Mutating a minibinder against a ribonuclease P protein

The target is the protein component of ribonuclease P from Actinomycetes, part of the enzyme that trims the 5′ leader from precursor tRNAs.

Target sequence: MLPRTARLHESTDFRRVTRAGVRAGRPTLVVHAVLGADPQSRVGFVVSKAVGGAVVRNRVKRRLRHLVAAELSRTGTADADVPRDVVVRALPASSTSPERLGDDLASAWSQAMHRSSPGRTRTSR

The starting design is an 87-residue helical minibinder: HNPYEDVTVEEFERYRREFVRFLRRRPRFSRLLALLSPDALNFLVSEAIFLGFGEVLGSPRKFERFLERVARESDFLRDVYRRFARQ

This is the structural model for those sequences.
């Protein structure tokens, strides 16, 4: 379960994260992440009507909430403890290949956290 | 409310047709099209819409910069991009 305080709500926050953040894409989704302004990481979800009808979109969003909640509960390293503002954007394949969502989210989330790490963005790579 | 959420299935299909038409106008881009799985094509169309469809497809050079950026950020496209860049 993803608590309300861990949710992005405002359209300006969605635009900020997706424009300024790092991106990690997979066939079913894209994860955007930027260093957060709040001590609690916040996550927003974007599921276009191109994914399917309302029932399908709600199912995809619900699955993504569960997957993100699992990722947030895995923190315990210094890198994972740094708060992020995150947007997860579902692509059309999220409904046609829903079995990929778990692996795609885990993989994209890990990459986005790595790329948005403070040491990563300040020094040469 | 994110404007990307408003793109319907029909609108997405129209964007995809226009994207494919753009690629088919040049031999090198047409060869790229042949390398794309349906999911990879849909991914690129989705990213083009999200980043600005008209800007991304505004010229061949703008499209190449878009493709390079997206491939750098999306590991599953790395091999396709490398094959495209070699041509």
């Amino acid at each position: 379960m993803l608590p309300r305080t861990a949710r992005l709500h405002e359209s300006t926050d969605f635009r900020r994260v997706t424009r300024a953040g790092v991106r990690a894409g997979r066939p079913t989704l894209v994860v955007h992440a930027v260093l957060g302004a709040d001590p609690q990481s916040r996550v927003g979800f974007v599921v276009s009507k191109a994914v399917g009808g309302a029932v399908v979109r709600n199912r995809v969003k619900r699955r993504l909430r569960h997957l993100v909640a699992a990722e947030l509960s895995r923190t315990g390293t210094a890198d994972a403890d740094v708060p992020r503002d995150v947007v997860v954007r579902a692509l059309p394949a999220s409904s046609t290949s829903p079995e990929r969502l778990g692996d795609d989210l885990a993989s994209a989330w890990s990459q986005a956290m790595h790329r948005s790490s403070p040491g990563r963005t300040r020094t040469s790579r | 409310h994110n404007p990307y959420e408003d793109v319907t299935v029909e609108e997405f299909e129209r964007y995809r047709r226009e994207f494919v038409r753009f690629l088919r106008r040049r031999p090198r881009f047409s060869r790229l099209l042949a390398l794309l799985s349906p999911d990879a094509l849909n991914f690129l169309v989705s990213e083009a819409i999200f980043l600005g469809f008209g800007e991304v497809l505004g010229s061949p050079r703008k499209f190449e910069r878009f493709l390079e950026r997206v491939a750098r950020e999306s590991d599953f496209l790395r091999d396709v991009y490398r094959r495209f860049a070699r041509q």

In this design, the N-terminal loop and helix 1 lie along target V46, S48, A50 and P92. Helix 3 crosses the target's strands, resting F43 and F50 against them and pairing D39 and E47 with target arginines. The loop after helix 5 meets target R23 and G25 through P27, as well as Q111. Every structure and binding effect here comes from computation rather than measurement.

Step 1. The first mutation is V7I, in the binder's N-terminal loop, where valine makes a backbone-to-backbone hydrogen bond with target A50. The change is predicted to be neutral, so the starting design stays. I7 keeps that bond and adds a backbone hydrogen bond to target S48. These contacts use the main chain, which may explain why a similar, slightly larger side chain makes little difference.

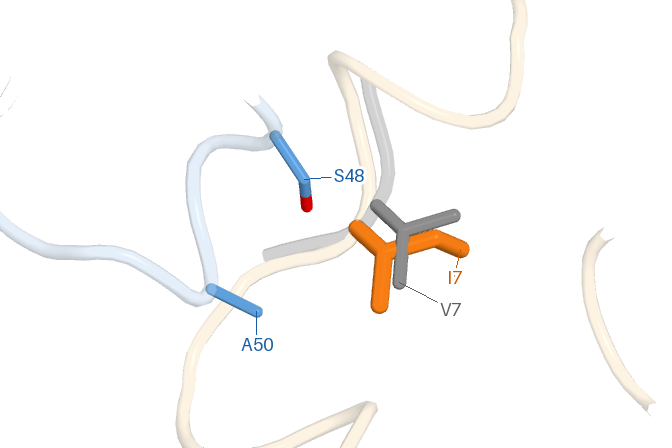
Close-up of V7I with target S48 and A50, showing the old side chain in gray, the new one in orange and target residues in blue. These views use one predicted model apiece and draw its polar contacts as dashes; the text counts only contacts that most of the models share.

Step 2. E47R and R72F go in together. Binder E47, on helix 3, forms salt bridges with target R23 and R89, while R72, on helix 5, only grazes target R115. The pair underperforms in silico and is dropped. R47 loses the bridges and puts a positive charge near target R23, and F72 remains on the fringe. Elsewhere, binder D39 gains a hydrogen bond to target S97, and binder F43 loses contact with target V30. Charge reversal is the likelier culprit, though neither mutation is isolated.

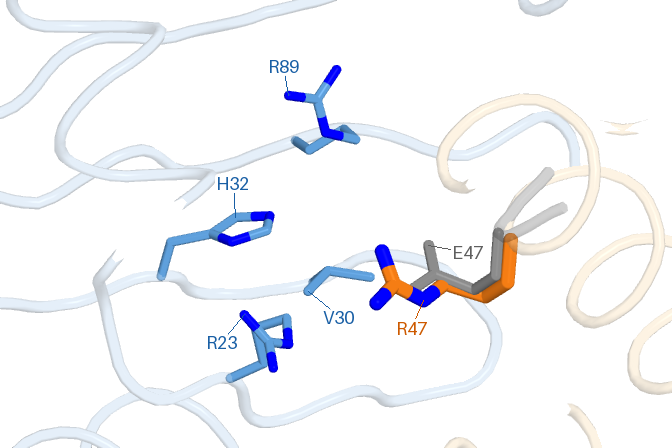
E47R beside target R23, V30, H32 and R89.

Step 3. F43R replaces a helix 3 ring that lies against target G25, R26, V30 and L91. It is predicted to destabilize the complex severely and is discarded. The variant has no reliable pose from which to read contacts. A charged side chain probably suits this partly hydrophobic patch poorly, especially with target R26 nearby.

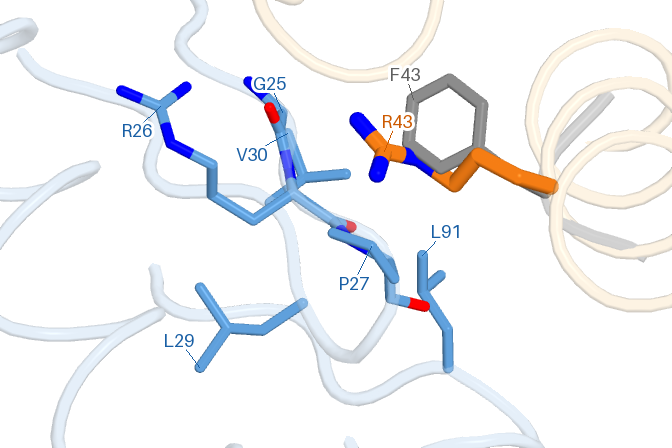
F43R, laid onto the earlier design's pose, with target G25, R26, P27, L29, V30 and L91.

Step 4. F43I changes the same ring, this time alongside D75E in the loop after helix 5, where the aspartate hydrogen-bonds to target Q111. The combination outperforms the starting design in silico and becomes the best design so far. I43 sits against target R26 and P27, while E75 forms a salt bridge with target R26 and leans on Q111.

Other contacts shift too. Binder D39 now touches target P27, binder S46 hydrogen-bonds to target R89, and binder R69 bonds to the backbone of target R19. Binder F12 loses contact with target A50, as does binder E73 with target R23. Isoleucine keeps position 43 hydrophobic and glutamate's extra length plausibly helps it reach the arginine, but the credit cannot be divided between them.

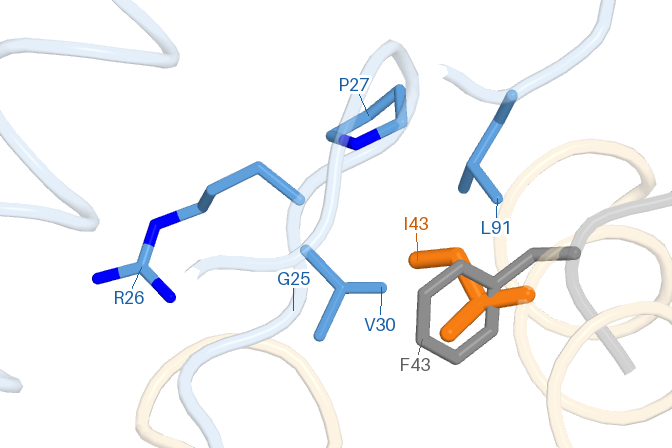
F43I among target G25, R26, P27, V30 and L91.

Step 5. Y4L and E73V alter separate binder loops. Y4 rests on target V46, S48 and R89, and hydrogen-bonds to R89 and the backbone of A90. E73 has a backbone hydrogen bond to target Q111 and a salt bridge with R115. Together the mutations are predicted to be strongly deleterious, and neither is kept. The model cannot place this variant with confidence. Leucine lacks the tyrosine's hydroxyl and valine lacks the glutamate's charge, so either loss could be responsible.

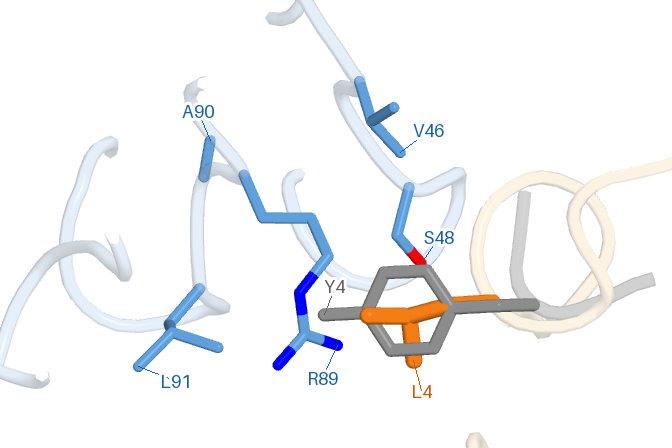
Y4L near target V46, S48, R89, A90 and L91.

Step 6. S46D and E47R change neighbors on helix 3. The serine hydrogen-bonds to target R89, and the glutamate pairs with target R23 and R89. This variant underperforms badly in silico, has no dependable pose and is set aside. An aspartate might look like a replacement partner for R89, but it does not rescue the reversal next door. Its own effect remains unknown.

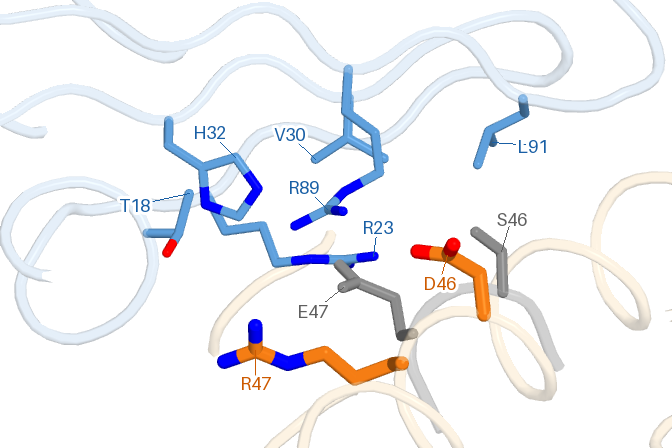
S46D and E47R with target T18, R23, V30, H32, R89 and L91.

Step 7. F50Y adds a hydroxyl to the helix 3 ring that contacts target T18 and R89. The prediction is that it destabilizes the complex, so phenylalanine stays. Y50 touches the same residues, and the contacts alone do not explain the loss. The hydroxyl may add bulk and polarity where it finds no useful partner.

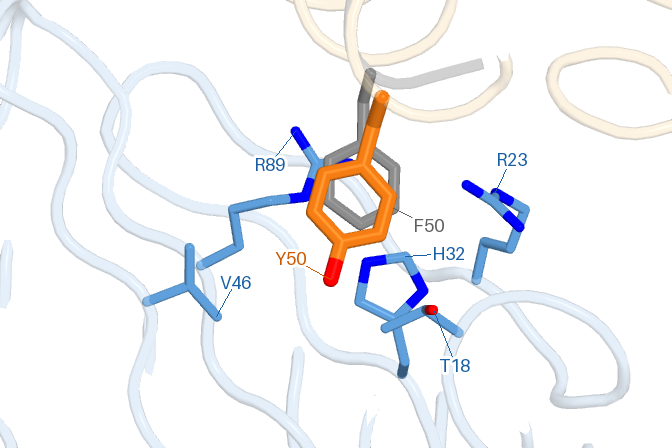
F50Y with target T18, R23, H32, V46 and R89.

Step 8. T8Y puts a large aromatic side chain in the binder's N-terminal loop, where threonine just brushes target K49 and A50. The variant falls far short of the best design so far in silico and is dropped, with no trustworthy pose. Such light contact hardly accounts for that. Threonine just ahead of a helix often caps it through its hydroxyl, so T8 may be shaping the start of helix 1.

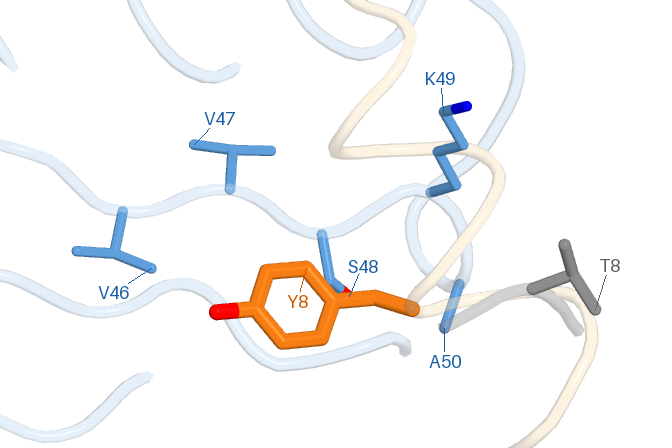
T8Y, laid onto the earlier design's pose, beside target V46, V47, S48, K49 and A50.

Step 9. V7L is combined with D39E. Binder V7 makes backbone hydrogen bonds with target K49 and A50, while D39, on helix 3, touches target P27 and forms a salt bridge with R100. A large destabilization is predicted, and both mutations are discarded. No convincing pose emerges, although each change is chemically conservative. Leucine lacks the β-branching shared by valine and the tolerated isoleucine, and glutamate moves the charge outward. Either could upset the local geometry.

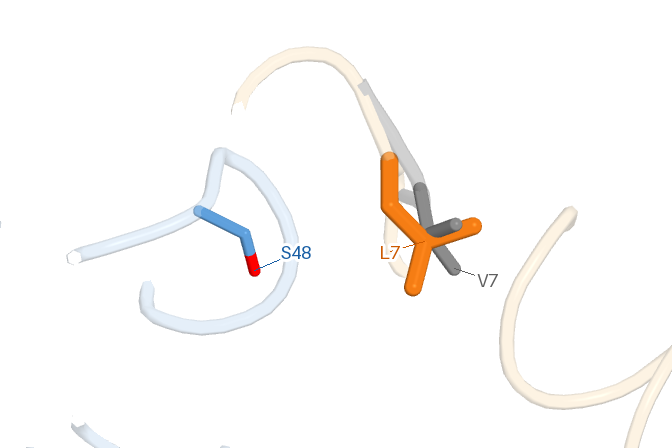
V7L next to target S48.

Step 10. N2I makes the binder's second residue hydrophobic, replacing an asparagine that has no consistent contact with the target. It is predicted to be beneficial and joins F43I and D75E in the best design so far. I2 has no consistent contact either, so the interface offers no direct explanation. An effect on how the N-terminal loop arranges itself is possible.

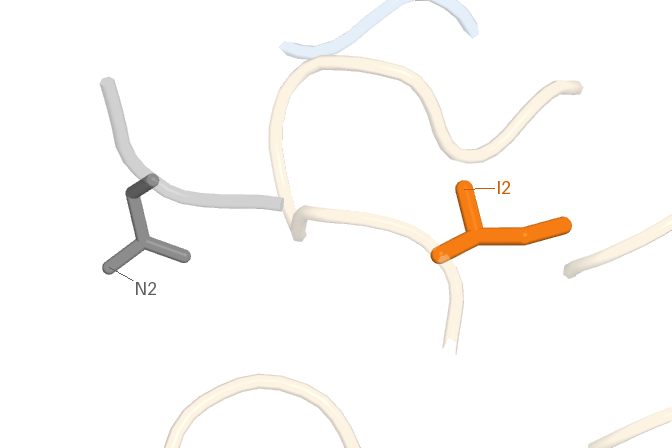
N2I, with the old binder laid onto the new pose and no target residue close enough to be drawn.

Step 11. R72K swaps one positive residue for another on helix 5, where the arginine makes no lasting target contact. In silico the two designs perform about equally, and arginine is retained. K72 also forms no lasting contact, as might be expected for a like-for-like change at the edge of the interface.

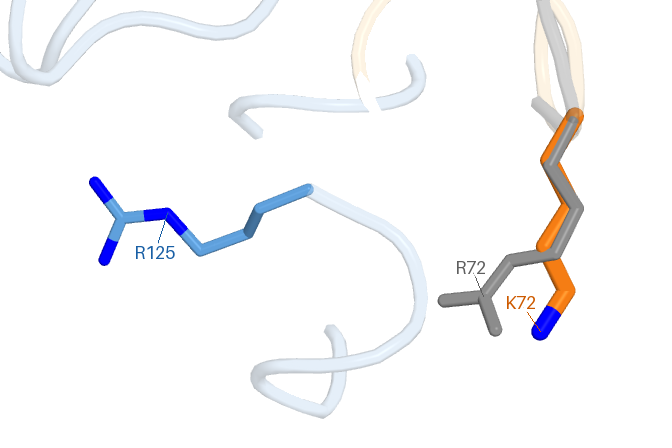
R72K with target R125.

Step 12. F50L exchanges the binder ring on target T18 and R89 for a smaller aliphatic side chain. This is predicted to stabilize the complex and is carried forward. L50 keeps both contacts. Binder I2 now reaches target V46, binder I43 trades target P27 for G25, and binder E47 lies against target R23. Binder F76 loses contact with target R26. Since tyrosine underperforms here, a compact nonpolar residue probably lets helix 3 settle more comfortably.

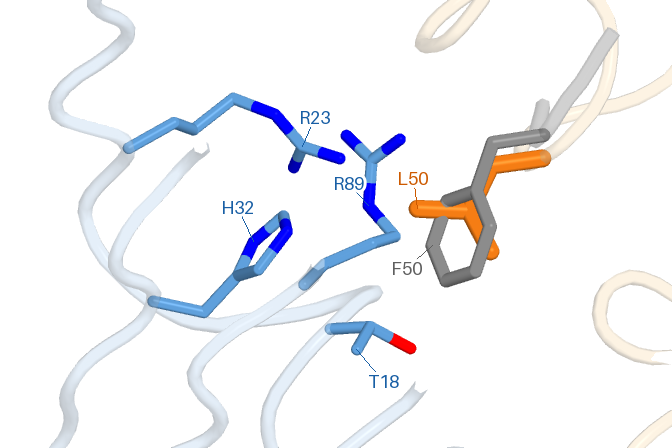
F50L with target T18, R23, H32 and R89.

Step 13. Y4G removes the binder side chain that rests on target V46, S48 and R89 and hydrogen-bonds to R89. The mutation is predicted to be deleterious, so tyrosine stays. G4 makes only glancing contact with target S48. The N-terminus shifts, with binder H1 making a backbone hydrogen bond to target R15 and binder I2 moving from target V46 to F14. Binder V7 loses its backbone bond with target K49, and binder E47 its packing on target R23. The tyrosine appears to anchor this loop.

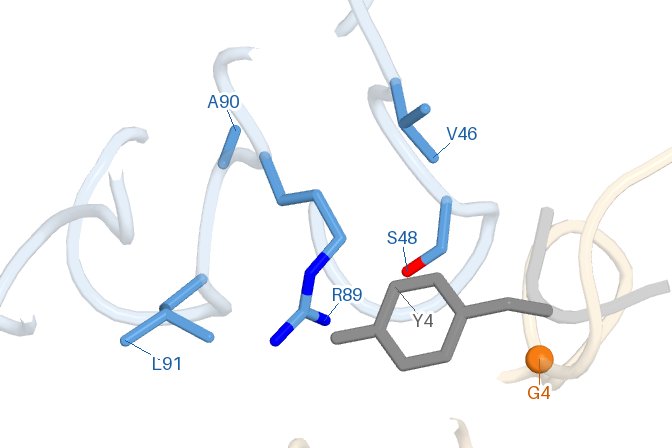
Y4G with target V46, S48, R89, A90 and L91.

Step 14. F12W enlarges a helix 1 ring that contacts target A50 and P92, while L50K puts a charge on the binder residue touching target T18 and R89. The pair is predicted to destabilize the complex heavily and is not kept. Its pose is too uncertain to interpret. Lysine could be repelled by target R89, and tryptophan could be too bulky, but this step cannot separate the two.

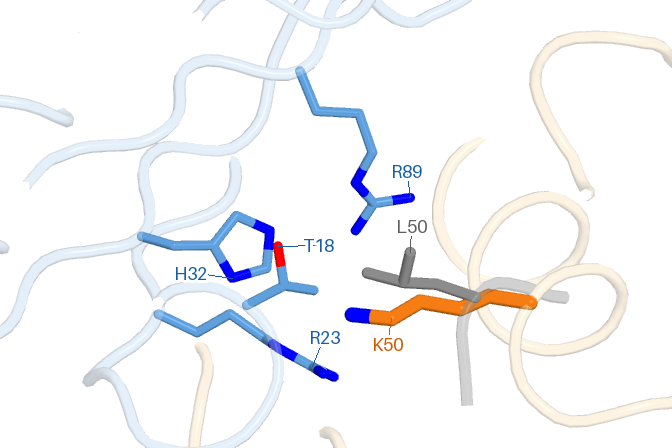
L50K near target T18, R23, H32 and R89.

Step 15. V9P changes the binder residue at the start of helix 1, where valine touches target A50. The predicted effect is negligible, and valine remains. P9 preserves the contact. Proline is often tolerated in a helix's first turn, where its missing amide hydrogen is not needed for helical bonding.

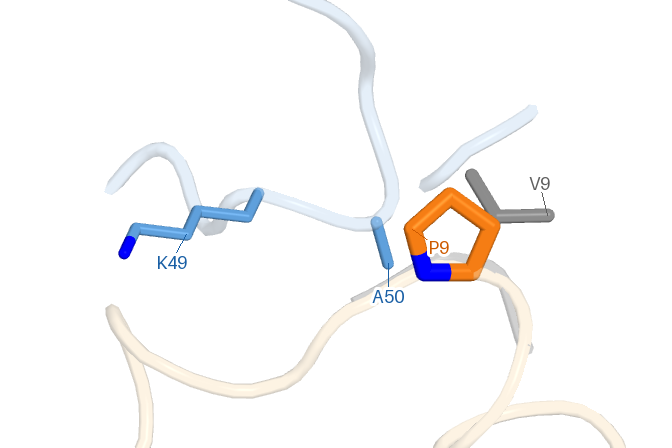
V9P beside target K49 and A50.

Step 16. T8I replaces the binder threonine, now resting against target K49, with another β-branched residue. It underperforms by a wide margin in silico and is dropped, with no well-defined pose. Both isoleucine and tyrosine fare badly here, which suggests a need for a small side chain or a hydroxyl close to the backbone. That fits helix capping without proving it.

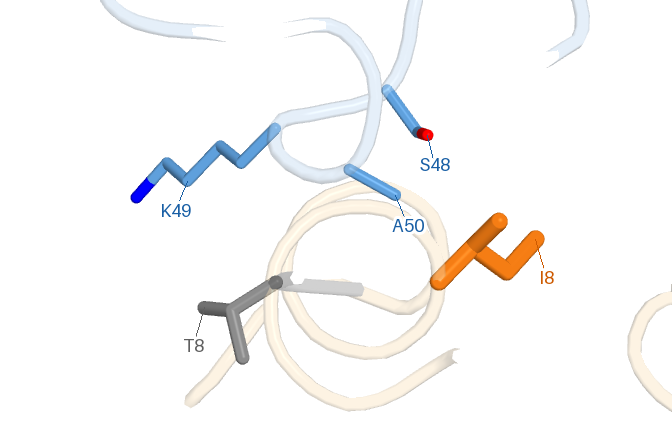
T8I, laid onto the earlier design's pose, with target S48, K49 and A50.

Step 17. E47H replaces the binder glutamate that lies against target R23 and forms salt bridges with R23 and R89. The change is predicted to be highly deleterious and is discarded. The model finds no secure placement for the variant. Histidine cannot supply a negative charge, and with this mutation made alone, the result supports the idea that losing the acid also hurts in both E47R variants.

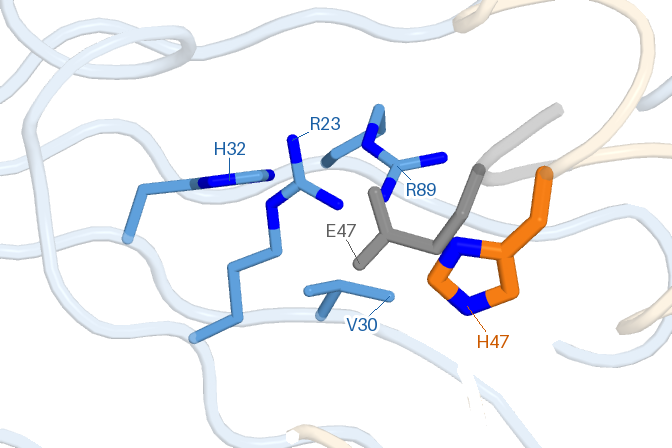
E47H with target R23, V30, H32 and R89.

The best design overall is the one from step 12, carrying N2I, F43I, F50L and D75E. It far outperforms the starting design in silico, and its interface is predicted with confidence.

Final sequence: HIPYEDVTVEEFERYRREFVRFLRRRPRFSRLLALLSPDALNILVSEAILLGFGEVLGSPRKFERFLERVARESEFLRDVYRRFARQ

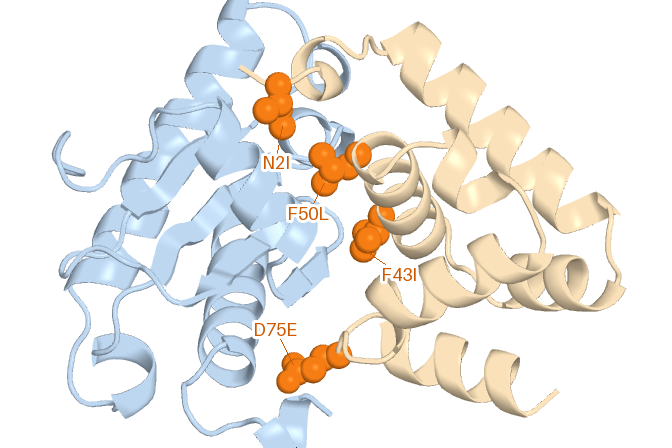
The final complex, with the target in pale blue, the binder in pale orange and the side chains that differ from the start as orange spheres.

Against this arginine-rich surface, the predictions favor well-placed acids flanked by compact hydrophobic residues. The clearest case is binder E47, between target R23 and R89. Binder D39 and E75 also pair with target R100 and R26, though their separate contributions are untested. Leucine is favored over an aromatic ring at binder position 50, against target T18 and R89. Position 43, against target G25 and R26, appears to need a nonpolar side chain, with isoleucine favored in combination with E75.

Along target V46 to A50, the predictions favor keeping binder Y4 as an anchor, valine or isoleucine at the backbone-bonded position 7, and threonine at position 8. Isoleucine at position 2 is predicted to help for unclear reasons, while position 9 accepts proline and position 72 accepts lysine. The things to avoid are positive charges on the contact face of helix 3, loss of the acid at position 47, removal of the Y4 side chain, and larger, more hydrophobic replacements for T8.